The target was a DUF3090 domain-containing protein.

Target sequence: MFSASGPPIVEIHCLKRSPALGAANASALDCRLALVARSFEFDPVSSVSVGAEGQPGQRQFFLQIEGSGQRAILDCEKVHVQGLIARIVQLLEAQGLESSLEGATPPPAEYGQAEWSVGELGLGFHDGRDKFVLMAREQATEAEQDPESLATARCWLSAEQILLLARQAMVVVTSGRPTCSRCGLPMDPSGHPCPAANGARLIV

Starting minibinder: NSFKRLRIRRRGDRATVTLEDDDGNEFEFVLEVEDDDHMRLLEARYRGRSPVDREEADRLADLFIRLLRLQ

Folding the sequences together gives this model.
């Protein structure tokens, strides 16, 4: 019998509507390769961090959480990270706590194998526990997918932990495509047609 | 103070950011997302029967809009 608070487990079950592996749609093979995304409860959290992997403009953002004998990497989107920063500042300000995004920050997390992709991310404060709660829910692959079938992660965090997370997230968000020093427009990795190179200046 | 949830959901090229309370009052941002450096605010709206925490929702909206400009 598995403990209710034990480590995450991976369940294998038949994927009824997933694409077949390779060119053949073999249902028996699909059943043997199907994996159920794991849910997590992190209480306490020893480390929470955010990072991005890849080239500017095409980066994979992610969360890394450690604690309670568990470690998880969850894929997410830039908008999740931006929303998380805004919400953290709001929550800290509402409680009269330090919310400045300036200061020393841990380096961004390094990528690894993700457990699943975040579809829904939320952050609130639990008065009874006097702790912040980060909630993530797995991205649905079908619009009508039962929310109860989606994996979740719940992370119990201190004010210090969310402040450092927001500071780190700000560094990650601002590491996008560099801007051209001559015209101020974003530069793709392959370059850009620069208006200033023809003697013109772009005013925006 | 009441518990307030920030919910962030991405589906395809659309992202939705909401702040809600237990009574179902919400402020919602709807974004169009092209890639990690190109997001555009399509709509910001408040839905609820009273403007409880409206000032907090407005400050969240302003901060989030400023963050969207960071590339």
């Amino acid at each position: 019998m598995f403990s209710a608070s034990g480590p995450p487990i991976v369940e294998i079950h038949c994927l009824k509507r997933s694409p077949a592996l390779g060119a053949a749609n073999a249902s028996a093979l699909d059943c043997r390769l199907a994996l159920v995304a794991r849910s997590f409860e992190f209480d306490p959290v020893s480390s929470v961090s955010v990072g991005a992997e890849g080239q500017p403009g095409q980066r994979q953002f992610f969360l890394q959480i450690e604690g309670s004998g568990q470690r998880a990497i969850l894929d997410c989107e830039k908008v999740h990270v931006q929303g998380l920063i805004a919400r953290i500042v709001q929550l800290l300000e509402a409680q009269g706590l330090e919310s400045s995004l300036e200061g020393a920050t841990p380096p961004p997390a390094e990528y690894g194998q993700a457990e699943w992709s975040v579809g829904e991310l939320g952050l609130g404060f639990h008065d009874g526990r006097d702790k912040f709660v980060l909630m993530a829910r797995e991205q649905a692959t079908e619009a009508e997918q039962d929310p109860e079938s989606l994996a979740t992660a719940r992370c119990w965090l201190s004010a210090e932990q969310i402040l450092l997370l927001a500071r780190q997230a700000m560094v990650v968000v601002t590491s996008g495509r560099p801007t051209c020093s001559r015209c101020g427009l974003p530069m793709d990795p392959s370059g850009h047609p620069c208006p200033a190179a023809n003697g013109a200046r772009l005013i925006v | 103070n009441s518990f307030k949830r920030l919910r962030i959901r991405r589906r395809g090229d659309r992202a939705t950011v909401t702040l809600e309370d237990d009574d179902g009052n919400e402020f919602e941002f709807v974004l169009e997302v092209e890639d990690d450096d190109h997001m555009r605010l399509l709509e910001a709206r408040y839905r609820g029967r009273s403007p409880v925490d409206r000032e907090e929702a407005d400050r969240l909206a302003d901060l989030f809009i400023r963050l969207l400009r960071l590339q």

All structures and effects described here were computed predictions, and none was confirmed by experiment.

## Trial 1: V17F

V17F enlarged the binder's Val17, a strand residue resting against target Val79. Here is what it did in the prediction: affinity stayed about the same. Phe17 also reached target Gly83, but contacts lost elsewhere may have offset that gain. The starting design remained the parent sequence, the best so far and the basis for the next trial.

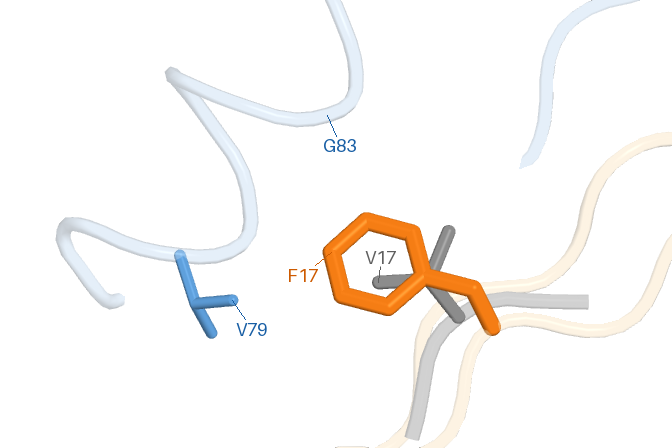
V17F beside target Val79 and Gly83, with the old side chain gray, the new one orange and target residues blue. In every panel, a dashed line is a polar contact in that particular model; the text goes by what most predictions agree on, which may be fewer bonds.

## Trial 2: L31E

L31E put an acid in place of Leu31, a binder strand residue that only grazed target Val79. The variant was predicted to bind worse and was dropped. It had no reliable pose, and the leucine's marginal contact did not explain why.

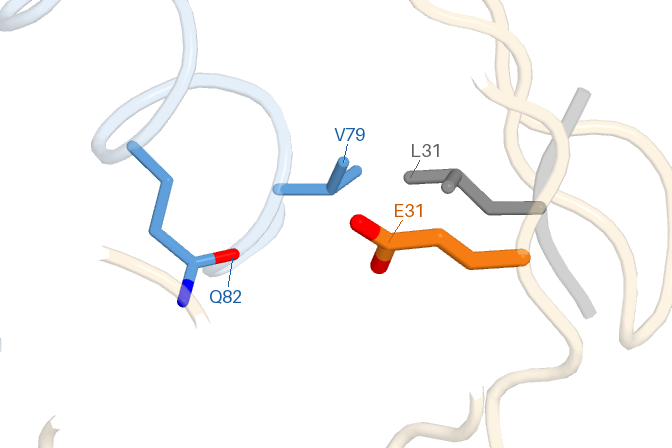
L31E with target Val79 and Gln82.

## Trial 3: L31K

L31K gave the same lightly touching position a positive charge. Predicted binding strength seemed level with the parent sequence, which was retained. The pose shifted, yet Lys31 still brushed target Val79. The trouble with glutamate may therefore have been its negative charge rather than the loss of leucine.

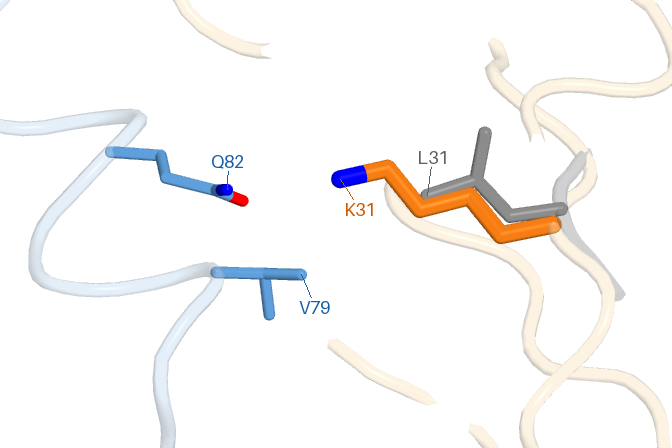
L31K with target Val79 and Gln82, the old binder laid onto the new pose.

## Trial 4: D37Y and Q71M

Both mutations altered binder loops. Asp37 had hydrogen-bonded to the backbone of target Gly57, touched Arg177 and formed a salt bridge with Lys78, to which binder Gln71 also hydrogen-bonded. The pair left the binder holding on less tightly in the prediction and was discarded. No dependable pose emerged. Removing polar partners of target Lys78 was a plausible cause, though neither mutation was tested alone.

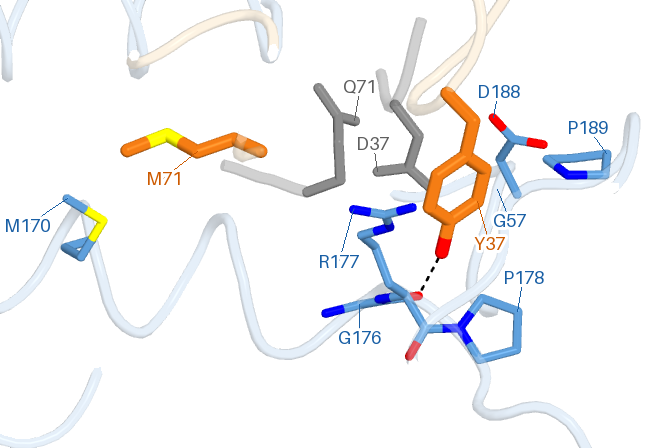
D37Y and Q71M with target residues including Gly57, Met170 and Arg177.

## Trial 5: R5H

R5H changed Arg5, which sat in the binder's first strand without any consistent target contact. The variant was expected to bind much more strongly and became the parent sequence. His5 lay against target Glu120 and hydrogen-bonded to it, while binder Arg59 gained a salt bridge with target Glu93. Better seating of the strand may have helped, rather than that hydrogen bond alone.

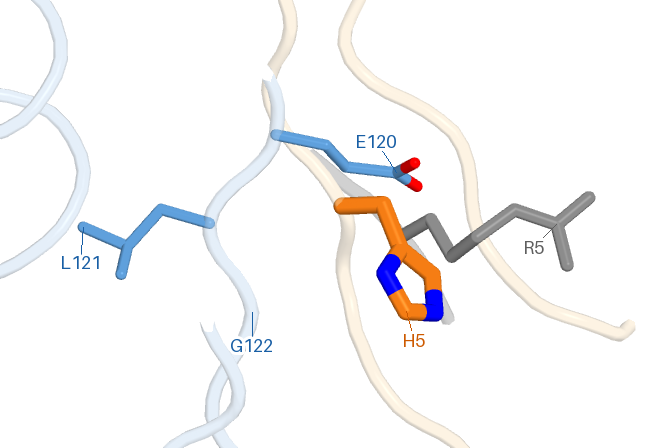
R5H with target Glu120, Leu121 and Gly122, the old binder laid onto the new pose.

## Trial 6: M39F and R59N

Binder Met39, in a strand, had skimmed target Glu77 and Val79, while the binder's helical Arg59 paired with target Glu93. As modelled, M39F with R59N appeared to compromise binding severely, and both were dropped. The pose was uncertain. Neutral asparagine could not form the salt bridge, but the bulkier phenylalanine may also have interfered.

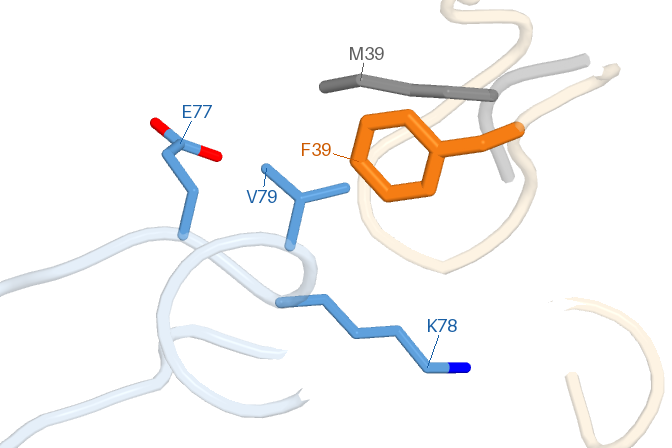
M39F with target Glu77, Lys78 and Val79.

## Trial 7: L63S

L63S shortened Leu63, where the binder's helix met target Ala86. Predicted affinity fell sharply, so leucine stayed. Ser63 hardly reached Ala86, and the helix lost polar links to target Gln90 and Glu93. A small polar side chain probably left too little nonpolar surface to hold the helices together.

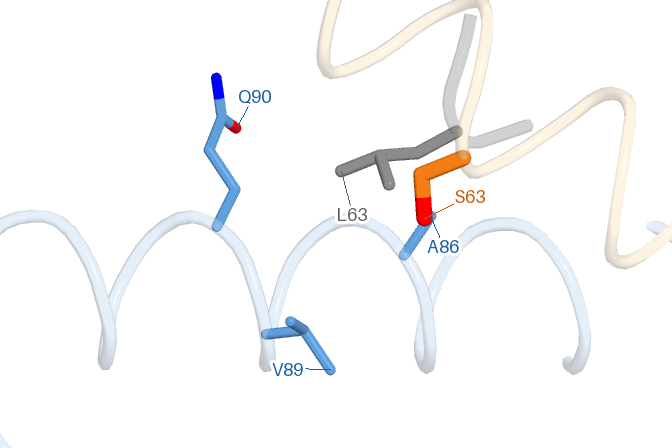
L63S with target Ala86, Val89 and Gln90.

## Trial 8: L60I and L68H

In the binder's helix, Leu60 had nestled against target Ala86, Arg87 and Gln90, while Leu68 lightly touched Val79 and Gln82. The variant carrying L60I and L68H was predicted to bind far worse and was set aside. It could not be placed confidently. Isoleucine's branching near the backbone or histidine's polarity could each have disturbed the packing.

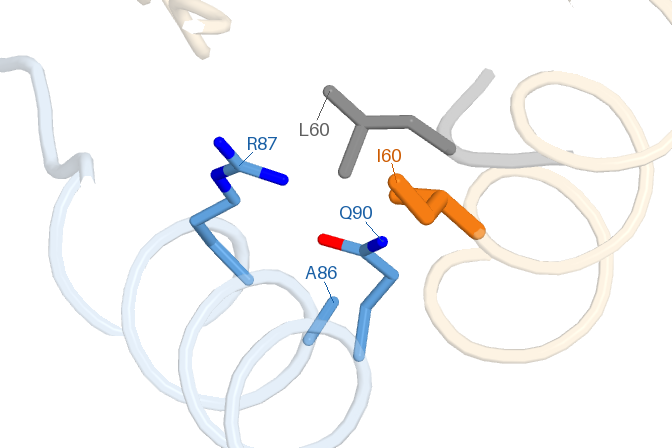
L60I with target Ala86, Arg87 and Gln90.

## Trial 9: F64L

F64L removed the ring of binder Phe64, a helix residue lying over target Gln82 and Gly83. Computed binding strength seemed far below that of the parent sequence, which was kept. No reliable pose was found. Glycine's lack of a side chain leaves a hollow on a helix, which the broad ring probably covered better than leucine could.

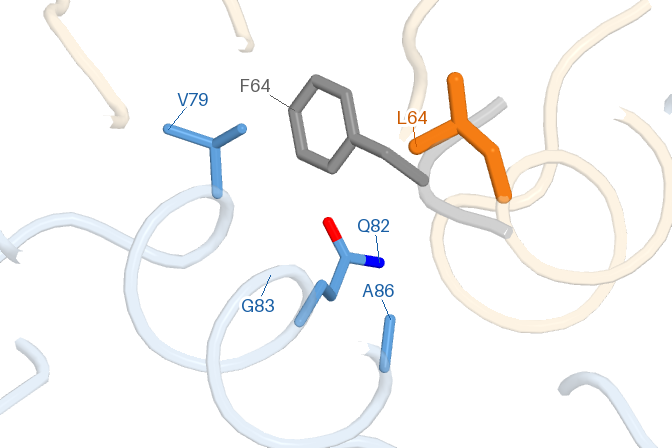
F64L with target Val79, Gln82, Gly83 and Ala86.

## Trial 10: M39R and L60Y

These mutations replaced binder Met39, at the fringe of target Glu77 and Val79, and Leu60, against target Ala86, Arg87 and Gln90. Together they left predicted binding much looser and were discarded. Tyr60 kept leucine's partners, but Arg39 came close to the target's positive Lys78, and the helix lost polar links to target Gln90 and Glu93. Charge repulsion, tyrosine's bulk or both may have been responsible.

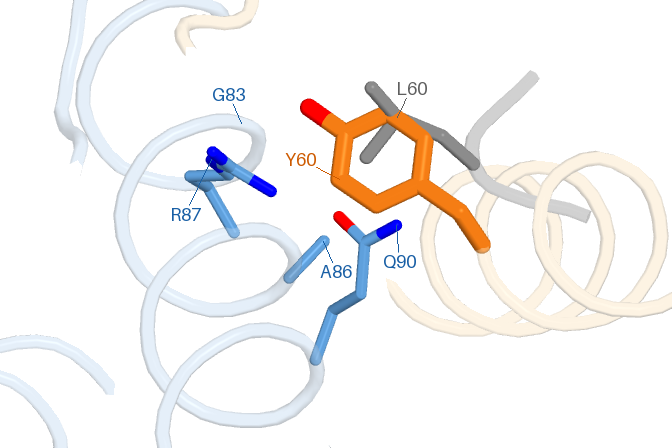
L60Y with target Gly83, Ala86, Arg87 and Gln90.

## Trial 11: F64H

F64H put a smaller, polar ring where binder Phe64 covered target Gln82 and Gly83. The variant was expected to bind far more weakly and was not kept. Its pose was unresolved. Alongside F64L, this suggested that the site needed a ring both large and nonpolar.

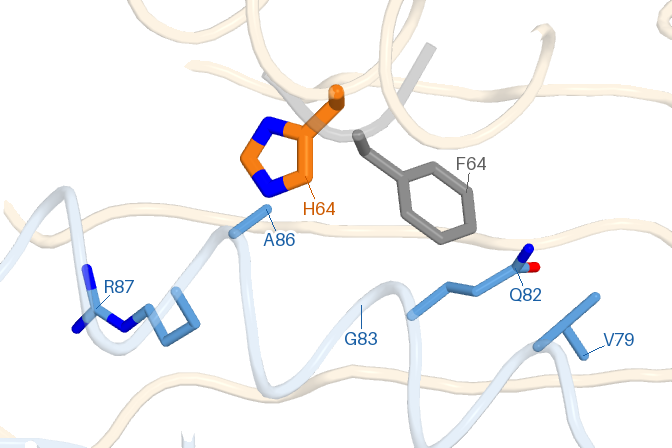
F64H with target Val79, Gln82, Gly83 and Ala86.

## Trial 12: D36Y

D36Y replaced Asp36, a binder loop residue that touched target Gln58 and shared a backbone hydrogen bond with Gly57. In the prediction it appeared to weaken binding greatly, so aspartate stayed. The pose moved, and Tyr36 only grazed Gly57. The large ring may have prevented the two loops from lying close together.

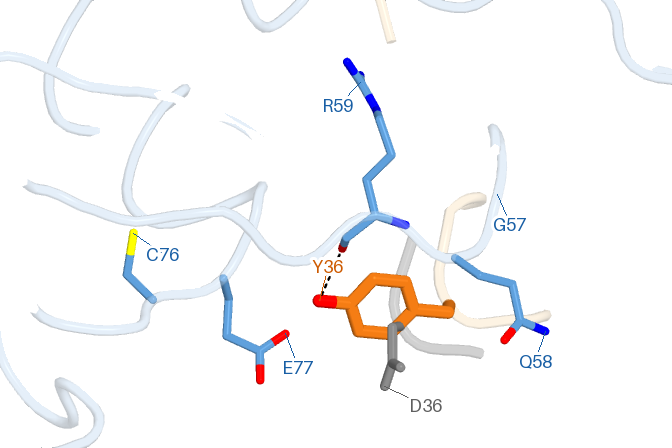
D36Y with target Gly57, Gln58 and Arg59.

## Trial 13: R10H and L70D

Arg10, in the binder's first strand, had formed a salt bridge with target Glu77, and Leu70, in its tail, rested on target Met170. R10H with L70D lowered predicted affinity steeply, and neither was retained. No trustworthy pose resulted. Histidine is short and mostly uncharged, and aspartate suits a nonpolar neighbor poorly, so either could have contributed.

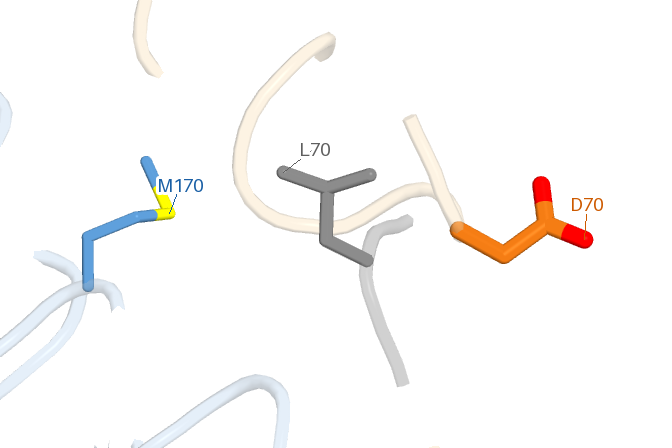
L70D with target Met170.

## Trial 14: L6I and L60I

Binder Leu6 had touched target His80 and hydrogen-bonded backbone to backbone with Leu121, while binder Leu60 met target Ala86, Arg87 and Gln90. The double isoleucine variant was predicted to bind far worse and was dropped. Ile6 bonded to target Gly122 instead and touched Gly83 and Arg87, while Ile60 kept only Gln90. A slipped strand pairing or poorer helix packing could have explained the loss.

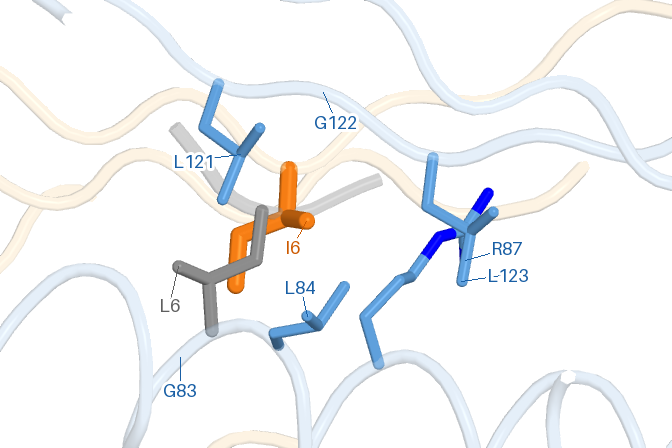
L6I with target Gly83, Arg87, Leu121 and Gly122, the old binder laid onto the new pose.

## Trial 15: K4I

K4I neutralized Lys4, which lay in the binder's first strand against the likewise positive target Arg87. Predicted binding strength seemed higher, and the variant became the parent sequence. Ile4 still touched Arg87 and added a backbone hydrogen bond with target Leu123. It probably relieved repulsion, and isoleucine's preference for strands may have steadied the pairing.

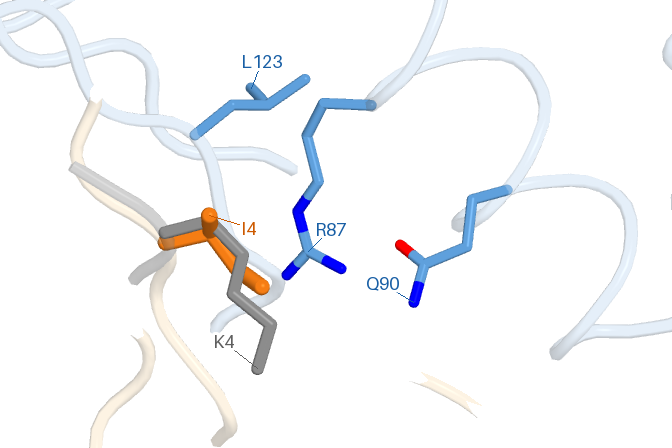
K4I with target Arg87, Gln90 and Leu123.

## Trial 16: F3M and H5R

Phe3, near the binder's N-terminus, had covered target Gly122, Leu123, Gly124, Val133 and Met135, while binder His5 hydrogen-bonded to target Glu120. F3M with H5R left the binder holding on more tightly in the prediction, giving a new parent sequence. Met3 kept those partners except Met135, and Arg5 rested on Glu120 without the hydrogen bond, so histidine was not essential here. The contacts did not explain the gain, and neither mutation could be credited alone.

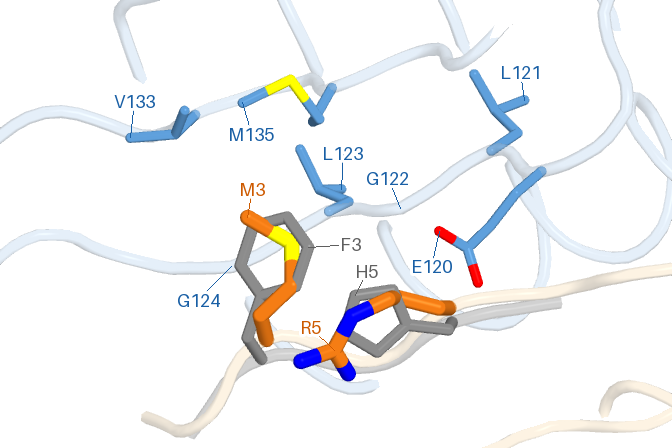
F3M and H5R with target residues including Glu120, Leu123, Val133 and Met135.

## Trial 17: L67P

L67P altered binder Leu67, a helix residue that touched target Gln82, Ile85, Ala86 and Met170, its backbone hydrogen-bonding to Gln82. The variant was expected to bind much more weakly and was discarded. Pro67 reached target Val173 but lost Ile85, Ala86 and the hydrogen bond. Proline probably distorted the helix and filled the site poorly.

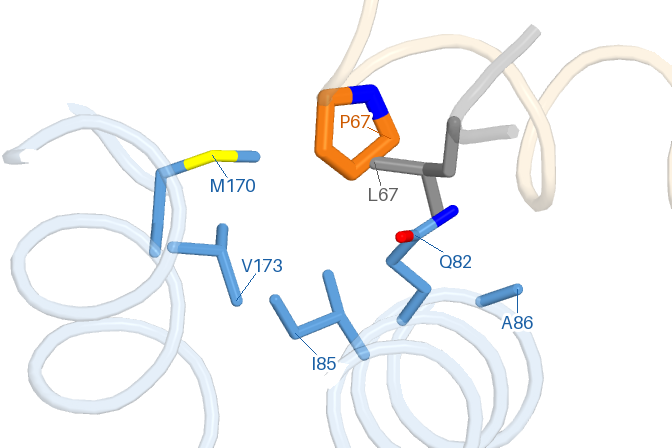
L67P with target Gln82, Ile85, Ala86, Met170 and Val173.

## What the predictions favored

The best design came from trial 16, with a confidently modelled interface and far stronger predicted binding than the start. Position 5 had returned to arginine, leaving F3M and K4I as the only net mutations.

Final sequence: NSMIRLRIRRRGDRATVTLEDDDGNEFEFVLEVEDDDHMRLLEARYRGRSPVDREEADRLADLFIRLLRLQ

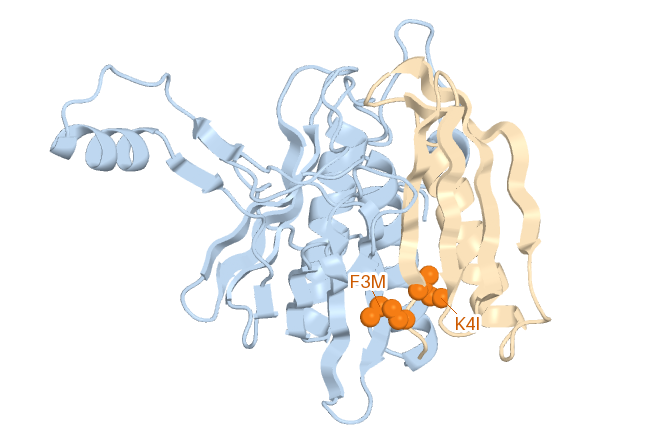
The whole final complex, with the target pale blue, the binder pale orange and side chains that differ from the start as orange spheres.

The predictions favored a binder strand paired with the target's, through backbone bonds from binder Ile4 to target Leu123 and binder Leu6 to target Leu121. Position 4 suited an uncharged, strand-forming residue beside target Arg87, and position 3 a nonpolar one near target Val133.

On the binder's helix, they favored phenylalanine at 64 over target Gly83, and leucines at 63 and 67 against target Ala86. Binder Leu6, Leu60 and Leu70 also looked worth keeping, though they were changed only in paired mutations. The same caution applied to the salt bridges from binder Arg10, Asp37 and Arg59 to target Glu77, Arg59 and Glu93, respectively.

The changes to avoid in the binder were small polar residues or proline on the helix's contact face, bulk at 36, glutamate at 31 and, less certainly, a positive charge at 39 beside target Lys78.